A histidine, set in a loop between a glycine and a phenylalanine, is the most distinctive residue of this site on 3-hydroxyacyl-[acyl-carrier-protein] dehydratase from Periweissella. The binder is a 71-residue helical minibinder. Nothing here has been assayed: all structures and effects on binding are a model's predictions.

Target sequence: MSDEVILDSVAIQKILPHRYPMLMIDQVVGLEPGVSCTAIKNVSVNEEIFVGHFPGDPVLPGAFVIEALAQTGAVALLSMPEFEGKTAYFGGIKTAKFRKMSKPGTQLRLEVTLDKIRGNIGQGKGIAYIGTKKAVDAELTFVIG

Starting binder: GLSPRELIAMLYSVVYFFEYFPPYVSPDAVREIFREVLKQILDEFDDPRVVREADAVLALFERLYERRRRR

The two are predicted to dock like this:
Amino acid sequence: MSDEVILDSVAIQKILPHRYPMLMIDQVVGLEPGVSCTAIKNVSVNEEIFVGHFPGDPVLPGAFVIEALAQTGAVALLSMPEFEGKTAYFGGIKTAKFRKMSKPGTQLRLEVTLDKIRGNIGQGKGIAYIGTKKAVDAELTFVIG
Amino acid sequence: GLSPRELIAMLYSVVYFFEYFPPYVSPDAVREIFREVLKQILDEFDDPRVVREADAVLALFERLYERRRRR
Repeated sequence: MSDEVILDSVAIQKILPHRYPMLMIDQVVGLEPGVSCTAIKNVSVNEEIFVGHFPGDPVLPGAFVIEALAQTGAVALLSMPEFEGKTAYFGGIKTAKFRKMSKPGTQLRLEVTLDKIRGNIGQGKGIAYIGTKKAVDAELTFVIG
Repeated sequence: GLSPRELIAMLYSVVYFFEYFPPYVSPDAVREIFREVLKQILDEFDDPRVVREADAVLALFERLYERRRRR
């Protein structure tokens, strides 16, 4: 599948306040402001997390995949004109299911669809894919400030 | 699906994430992630050894969570 880059890493940083080492998404390849966002994270052997998680068996923590989904959803929210110049914080999860581990060399496709936006609270559903298989799916809450 | 070893590893990874990235993620949000992994373990396995290790990681996480909430 050919992914057309809509936002590169520099463009993402104009929308999200996250910086190294918290910025998890590399590219946005699908974006409908206020509706949905599709992002790419490339899991690299060079990521600092792999020093401790786990020696001899590098695996990207499931919580990092959740954070990556949250950042993907934040792009969809913060691309709306009414939220320009604001930040979106990961507010929590309602549910999550962890299905596959992510290891160095994995490309994660992160798809988030927003369900509702009420005042400064957003909700959405996120799915992280490895190829065609779901690795993590979650219901996410965002706080816009 | 994930093996018991992989799910226990995921609990440890939530503890590591909690300690590694404190400024940008709510302690409550991380606790919710931890609870979802724990729920998945308890729903899928009843092996006493798996449950005992999950309980040990829970005790560790709750101690770290409580320290964070005092500040």

Each design is compared with the working design, the best so far. At first this is the starting binder, which has no reliable position on the target and so no assignable contacts.

The first design combines R5->H in binder helix 1 with Q40->K in helix 2. This variant is predicted to be a weaker binder than the working design. Its placement is also uncertain, so contacts cannot explain the loss.

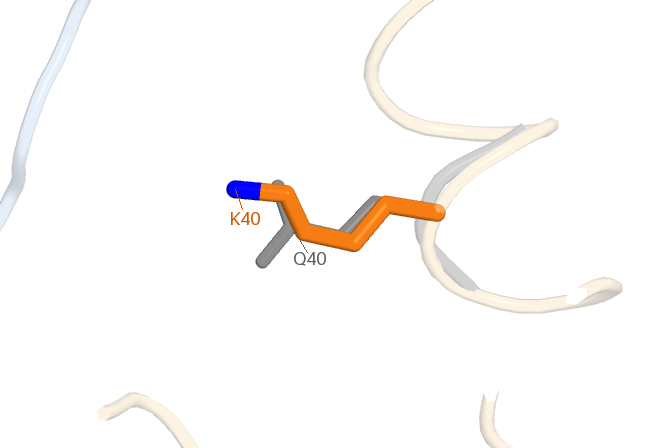
Q40->K, with the old binder laid onto the new pose and no target residue near enough to draw; close-ups show old side chains gray, new ones orange and target residues blue. Here and below, any dashes link polar atoms that lie close in one sampled model; the discussion ignores those that don't recur across predictions.

E36->D shortens an acidic side chain in helix 2. Its modelled binding underperforms the working design, again without a trustworthy pose.

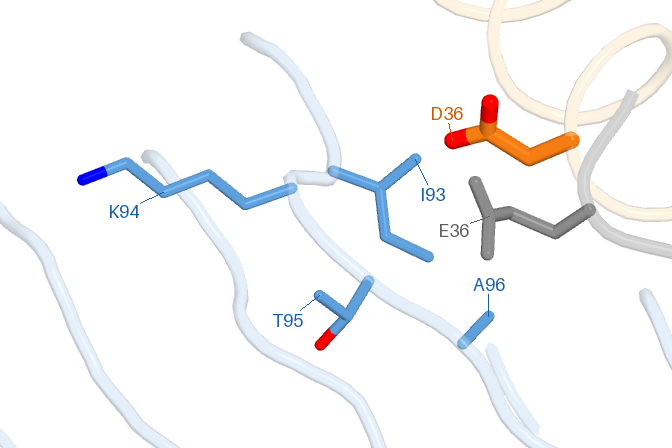
E36->D beside target I93, K94, T95 and A96.

L2->G removes a side chain near the binder's N-terminus, while F17->I replaces a ring in helix 1. The model suggests that the pair leaves affinity lower than before. The interface remains undefined.

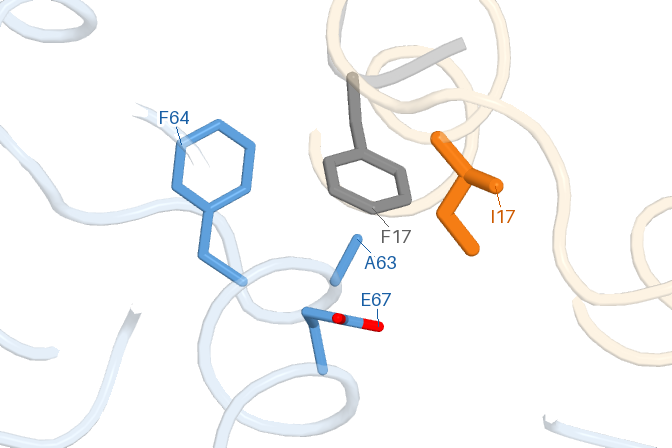
F17->I beside target A63, F64 and E67.

E6->K reverses a charge in helix 1, and S26->D adds one to the following loop. With these substitutions, predicted binding weakens, for no reason the uncertain structure can reveal.

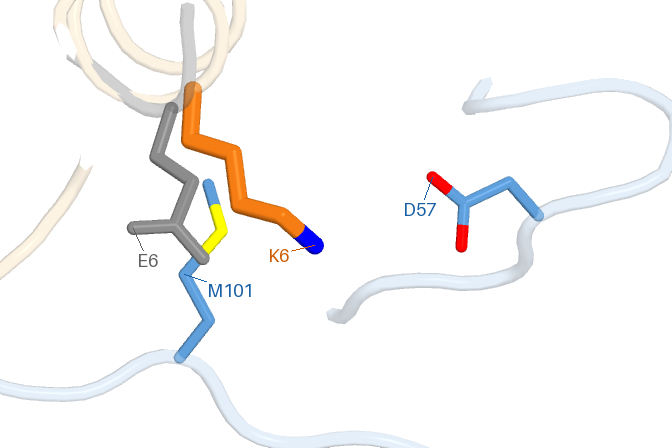
E6->K beside target D57 and M101.

The next design joins A9->R in helix 1 to I33->V and E36->W in helix 2. It is expected to bind more weakly than the working design. It too lacks a settled position, and the starting sequence stands.

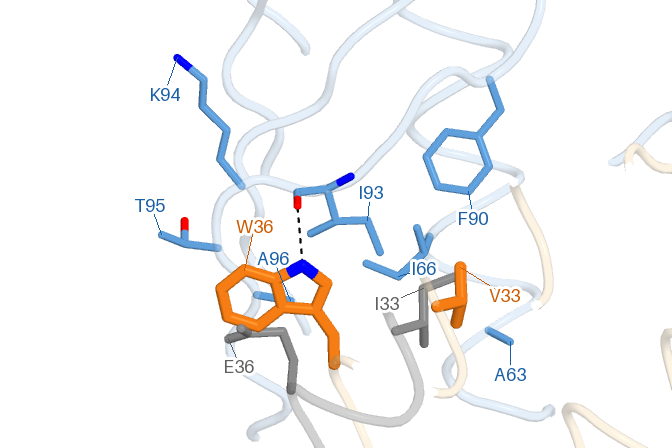
E36->W and I33->V among target A63, I66, F90 and I93 through A96.

M10->E puts a carboxylate in helix 1, and V25->L lengthens a loop side chain. In computed binding, this variant outperforms the working design, and both substitutions are kept. The binder now has a defined position: its E10 hydrogen-bonds to the backbone of target G62 and touches target M101, while its L25 rests against target E67 and F90. Target G62 begins a helix, where exposed amide groups generally suit a carboxylate. That may anchor the binder, although the substitutions' contributions cannot be separated.

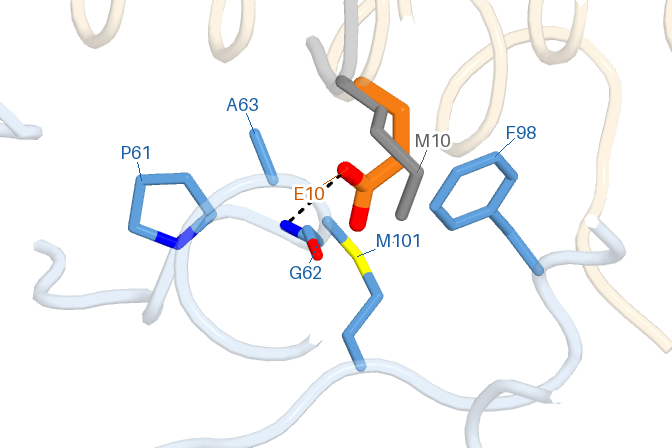
M10->E beside target P61, G62, A63, F98 and M101.

V37->R replaces a helix 2 valine that lies against target F98. The model puts affinity far lower than before and can no longer place the binder reliably. A long, charged side chain probably fits poorly where a small nonpolar one meets the ring.

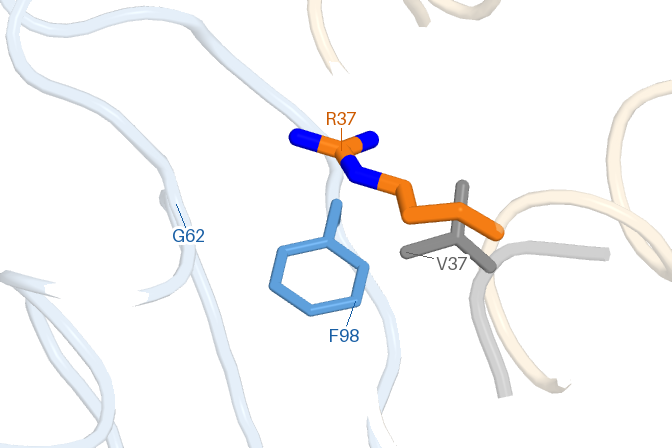
V37->R beside target G62 and F98.

F17->L alters a helix 1 residue in contact with target M22, A63 and F64. Predicted binding improves greatly, and L17 is carried forward. The leucine meets target I49, P61 and F64. Binder F21 gains contact with target E48, and binder Y24 with target P21 and M24, while binder S13 and L25 part from target P61 and F90, respectively. The smaller side chain may let the neighboring loop settle. Isoleucine brought no gain earlier, but it branches differently and accompanied L2->G in an unplaced binder.

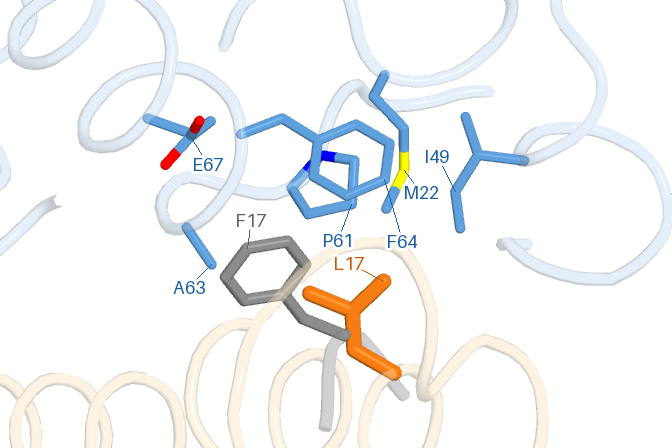
F17->L among target M22, I49, P61, A63 and F64.

E32->L and E36->Y replace helix 2 glutamates lying along a target strand. The first touches target G92 and hydrogen-bonds to the I93 backbone; the second touches target I93, T95 and A96 and bonds to the A96 backbone. The variant is predicted to be a far weaker binder. Binder L32 still touches target G92 but loses the hydrogen bond, while binder Y36 spreads over target I93 through A96, bonding to the K94 backbone instead. The lost bond at position 32, the tyrosine's bulk, or both may be responsible.

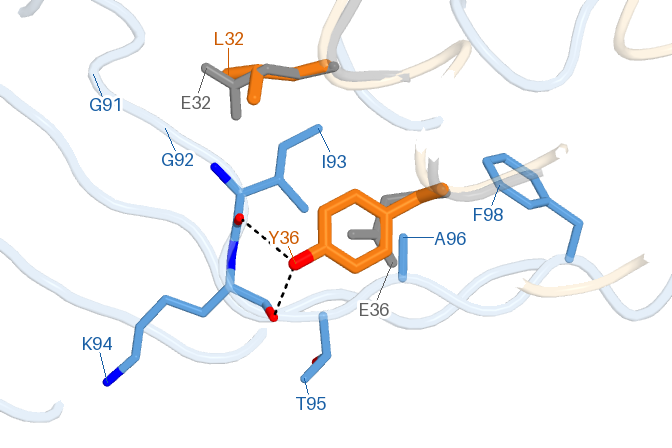
E36->Y and E32->L along target G91 through A96 and F98.

A9->R is now tried alone, at an alanine that only grazes target F54 and M101. Its modelled binding parallels the working design, so alanine stays. The arginine lies against target F54 and forms a salt bridge with target D57. The cost of ordering and desolvating a flexible, charged side chain may cancel these gains.

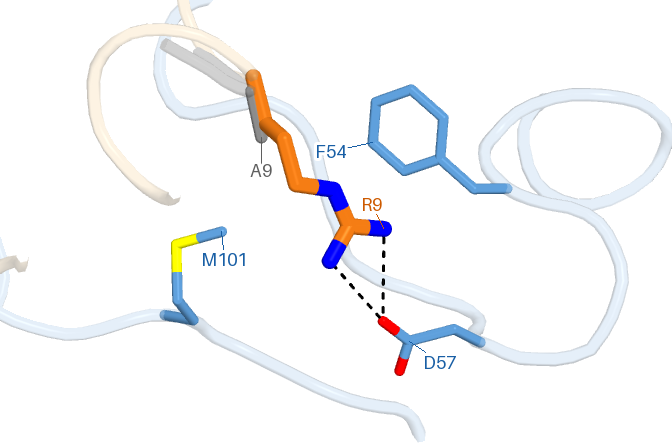
A9->R beside target F54, D57 and M101.

L25->M changes the loop leucine resting on target E67, and L60->E changes a helix 3 residue with no lasting target contact. The model suggests that affinity falls. Binder M25 merely brushes target A63, and binder L17 and Y24 lose target I49 and M24, respectively. Methionine may seat the loop less well, or binder E60, still outside the interface, may disturb the fold.

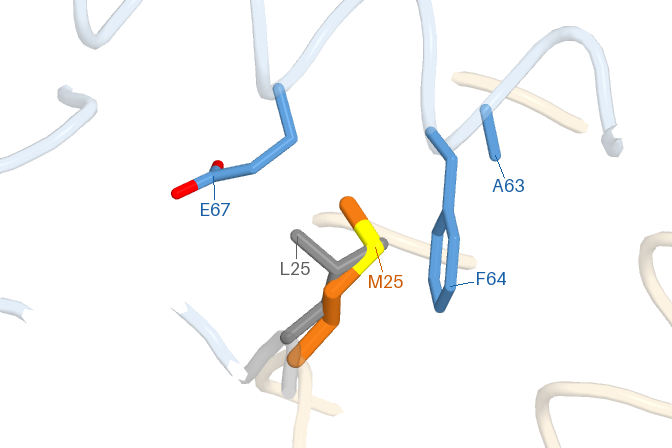
L25->M beside target A63, F64 and E67.

G1->Y enlarges the terminal residue, which skims target R99, while S13->E replaces a helix 1 serine that touches and hydrogen-bonds to the target's loop histidine, H53. With this pair, predicted binding weakens sharply, and the pose becomes uncertain. Glutamate is plausibly too large for the serine's place and may be repelled by binder E10, although the tyrosine could also contribute.

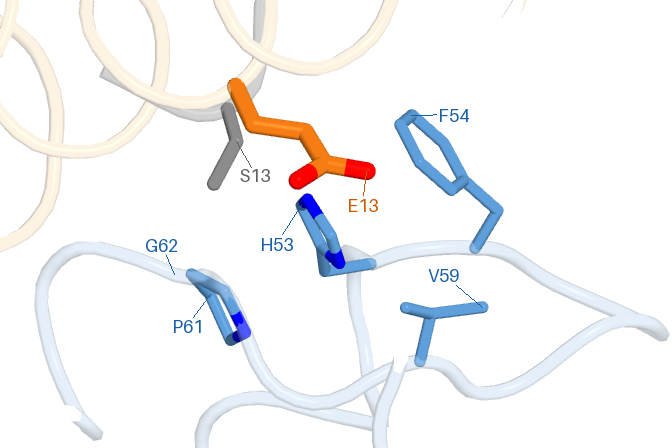
S13->E beside target H53, F54, V59, P61 and G62.

The next design combines F21->K, A29->I and E36->A. The loop phenylalanine touches target E48 and I49, the helix 2 alanine touches target F90, and the glutamate holds its hydrogen bond to target A96. This variant is predicted to be a stronger binder and becomes the working design. Binder K21 makes no lasting contact, I29 stays on target F90, and A36 scarcely reaches target A96. Binder Y24 takes over target I49 from binder L17 and leaves target M24, while binder Y16 loses a hydrogen bond to target G52. Isoleucine may cover the F90 ring better, but the contacts, mostly losses, do not explain the gain.

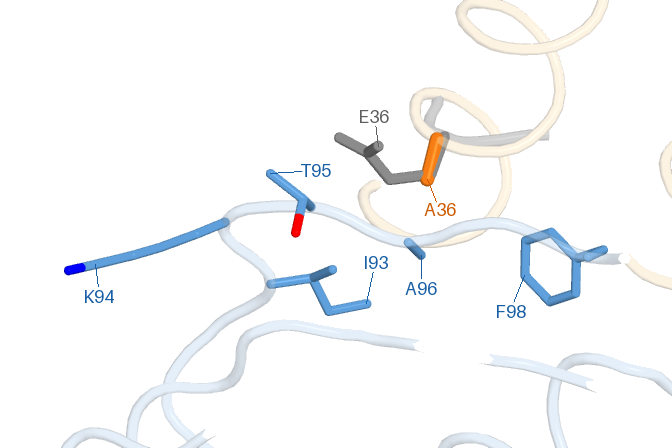
E36->A beside target I93 through A96 and F98.

E10->H removes the carboxylate that bonds to target G62 and touches target M101. Its computed binding falls far short of the working design. The histidine lies against target G62 and F98 without that hydrogen bond, supporting the inference that the start of this target helix favors a negatively charged acceptor.

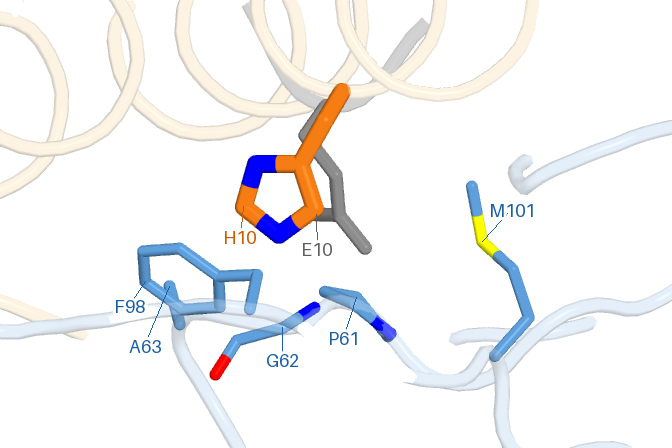
E10->H beside target P61, G62, A63, F98 and M101.

A9->R returns with E32->Q. Beforehand, the alanine barely reaches target M101, and the glutamate touches target I93 and bonds to its backbone. The model suggests that affinity rises, and both substitutions are kept. Binder R9 meets target F54 and M101 and pairs with target D57, while binder Q32 retains the backbone bond. Binder P23 gains target M22, binder E10 leaves target M101, and binder Y24 loses target P21 and its bond to E48. Since arginine alone made little difference, glutamine may be the useful change, its amide able both to donate and to accept hydrogen bonds. That earlier test had a different background, however, so the credit is uncertain.

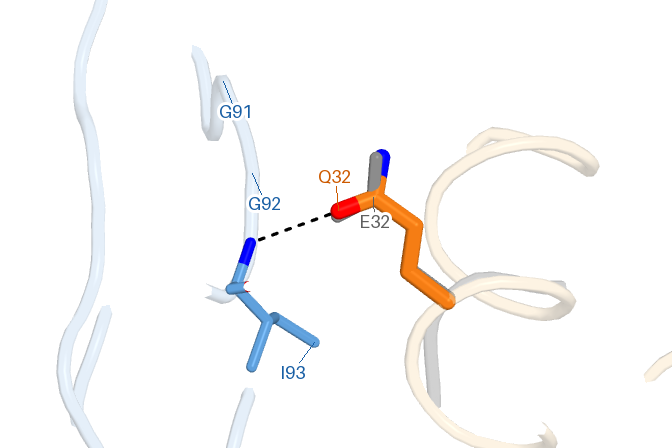
E32->Q beside target G91, G92 and I93.

I29->V, I33->T and A36->F all change helix 2. The first isoleucine touches target F90, the second touches target A63 and I93, and the alanine grazes target A96. With these substitutions, predicted binding weakens. The valine keeps target F90, the threonine trades target I93 for F98, and the phenylalanine covers target I93 through A96. Among other shifts, binder P23 and Y24 leave target M22. Reduced nonpolar packing or crowding by the new ring could account for the result.

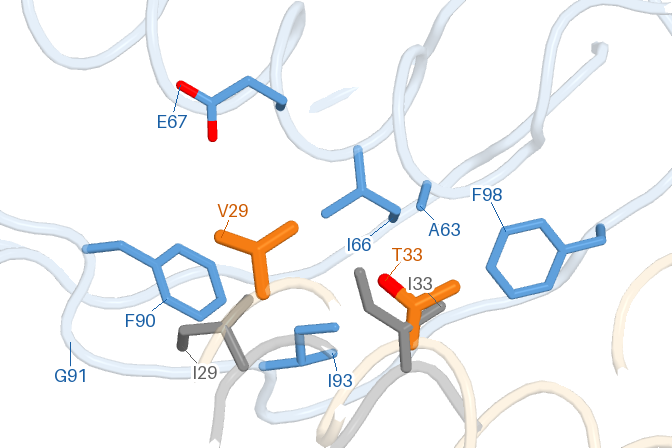
I33->T and I29->V among target A63, I66, F90, I93 and F98.

L7->I reshapes a helix 1 residue in faint contact with target F98. The variant is expected to be a weaker binder than the working design. Isoleucine makes no lasting target contact, and contacts elsewhere are both gained and lost. They offer no clear explanation, although beta-branching may suit the helix less well.

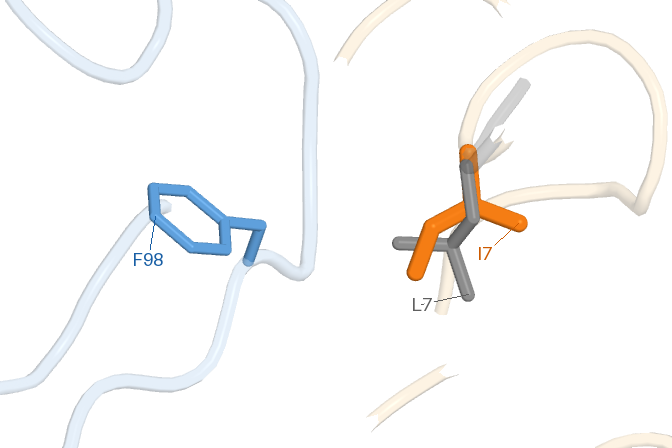
L7->I beside target F98.

The best design overall carries A9->R, M10->E, F17->L, F21->K, V25->L, A29->I, E32->Q and E36->A. It has a confidently modelled interface and is predicted to bind far better than the start.

Final binder: GLSPRELIRELYSVVYLFEYKPPYLSPDIVRQIFRAVLKQILDEFDDPRVVREADAVLALFERLYERRRRR

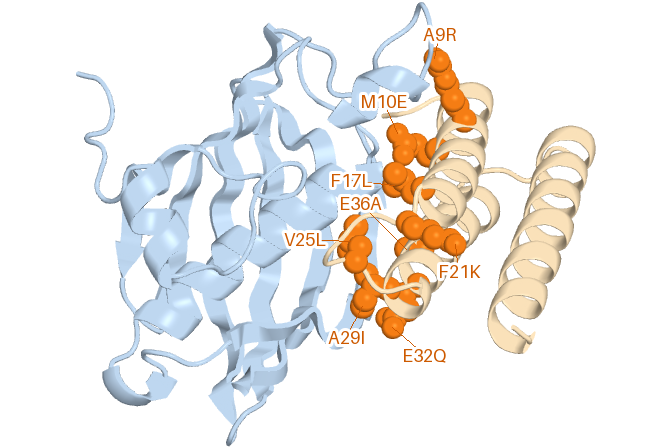
The final complex, with the target pale blue, the binder pale orange and side chains that differ from the start as orange spheres.

On binder helix 1, the predictions favor glutamate at position 10 for the backbone of target G62, and leucine at 17 against target P61 and F64. On helix 2, they favor valine over arginine at 37, against target F98. These preferences rest on single substitutions and are the clearest.

Combined substitutions more tentatively support a small hydrogen-bonding residue at binder position 13 for target H53, leucine at 25 against target E67, isoleucines at 29 and 33 for target F90, A63 and I93, and glutamine at 32 for the target I93 backbone. Arginine at 9 reaches target D57 but shows no benefit alone. The predictions disfavor histidine at 10, long charged side chains at 13 or 37, and designs with an aromatic residue at 36, where alanine suffices and added contact does not bring better modelled binding.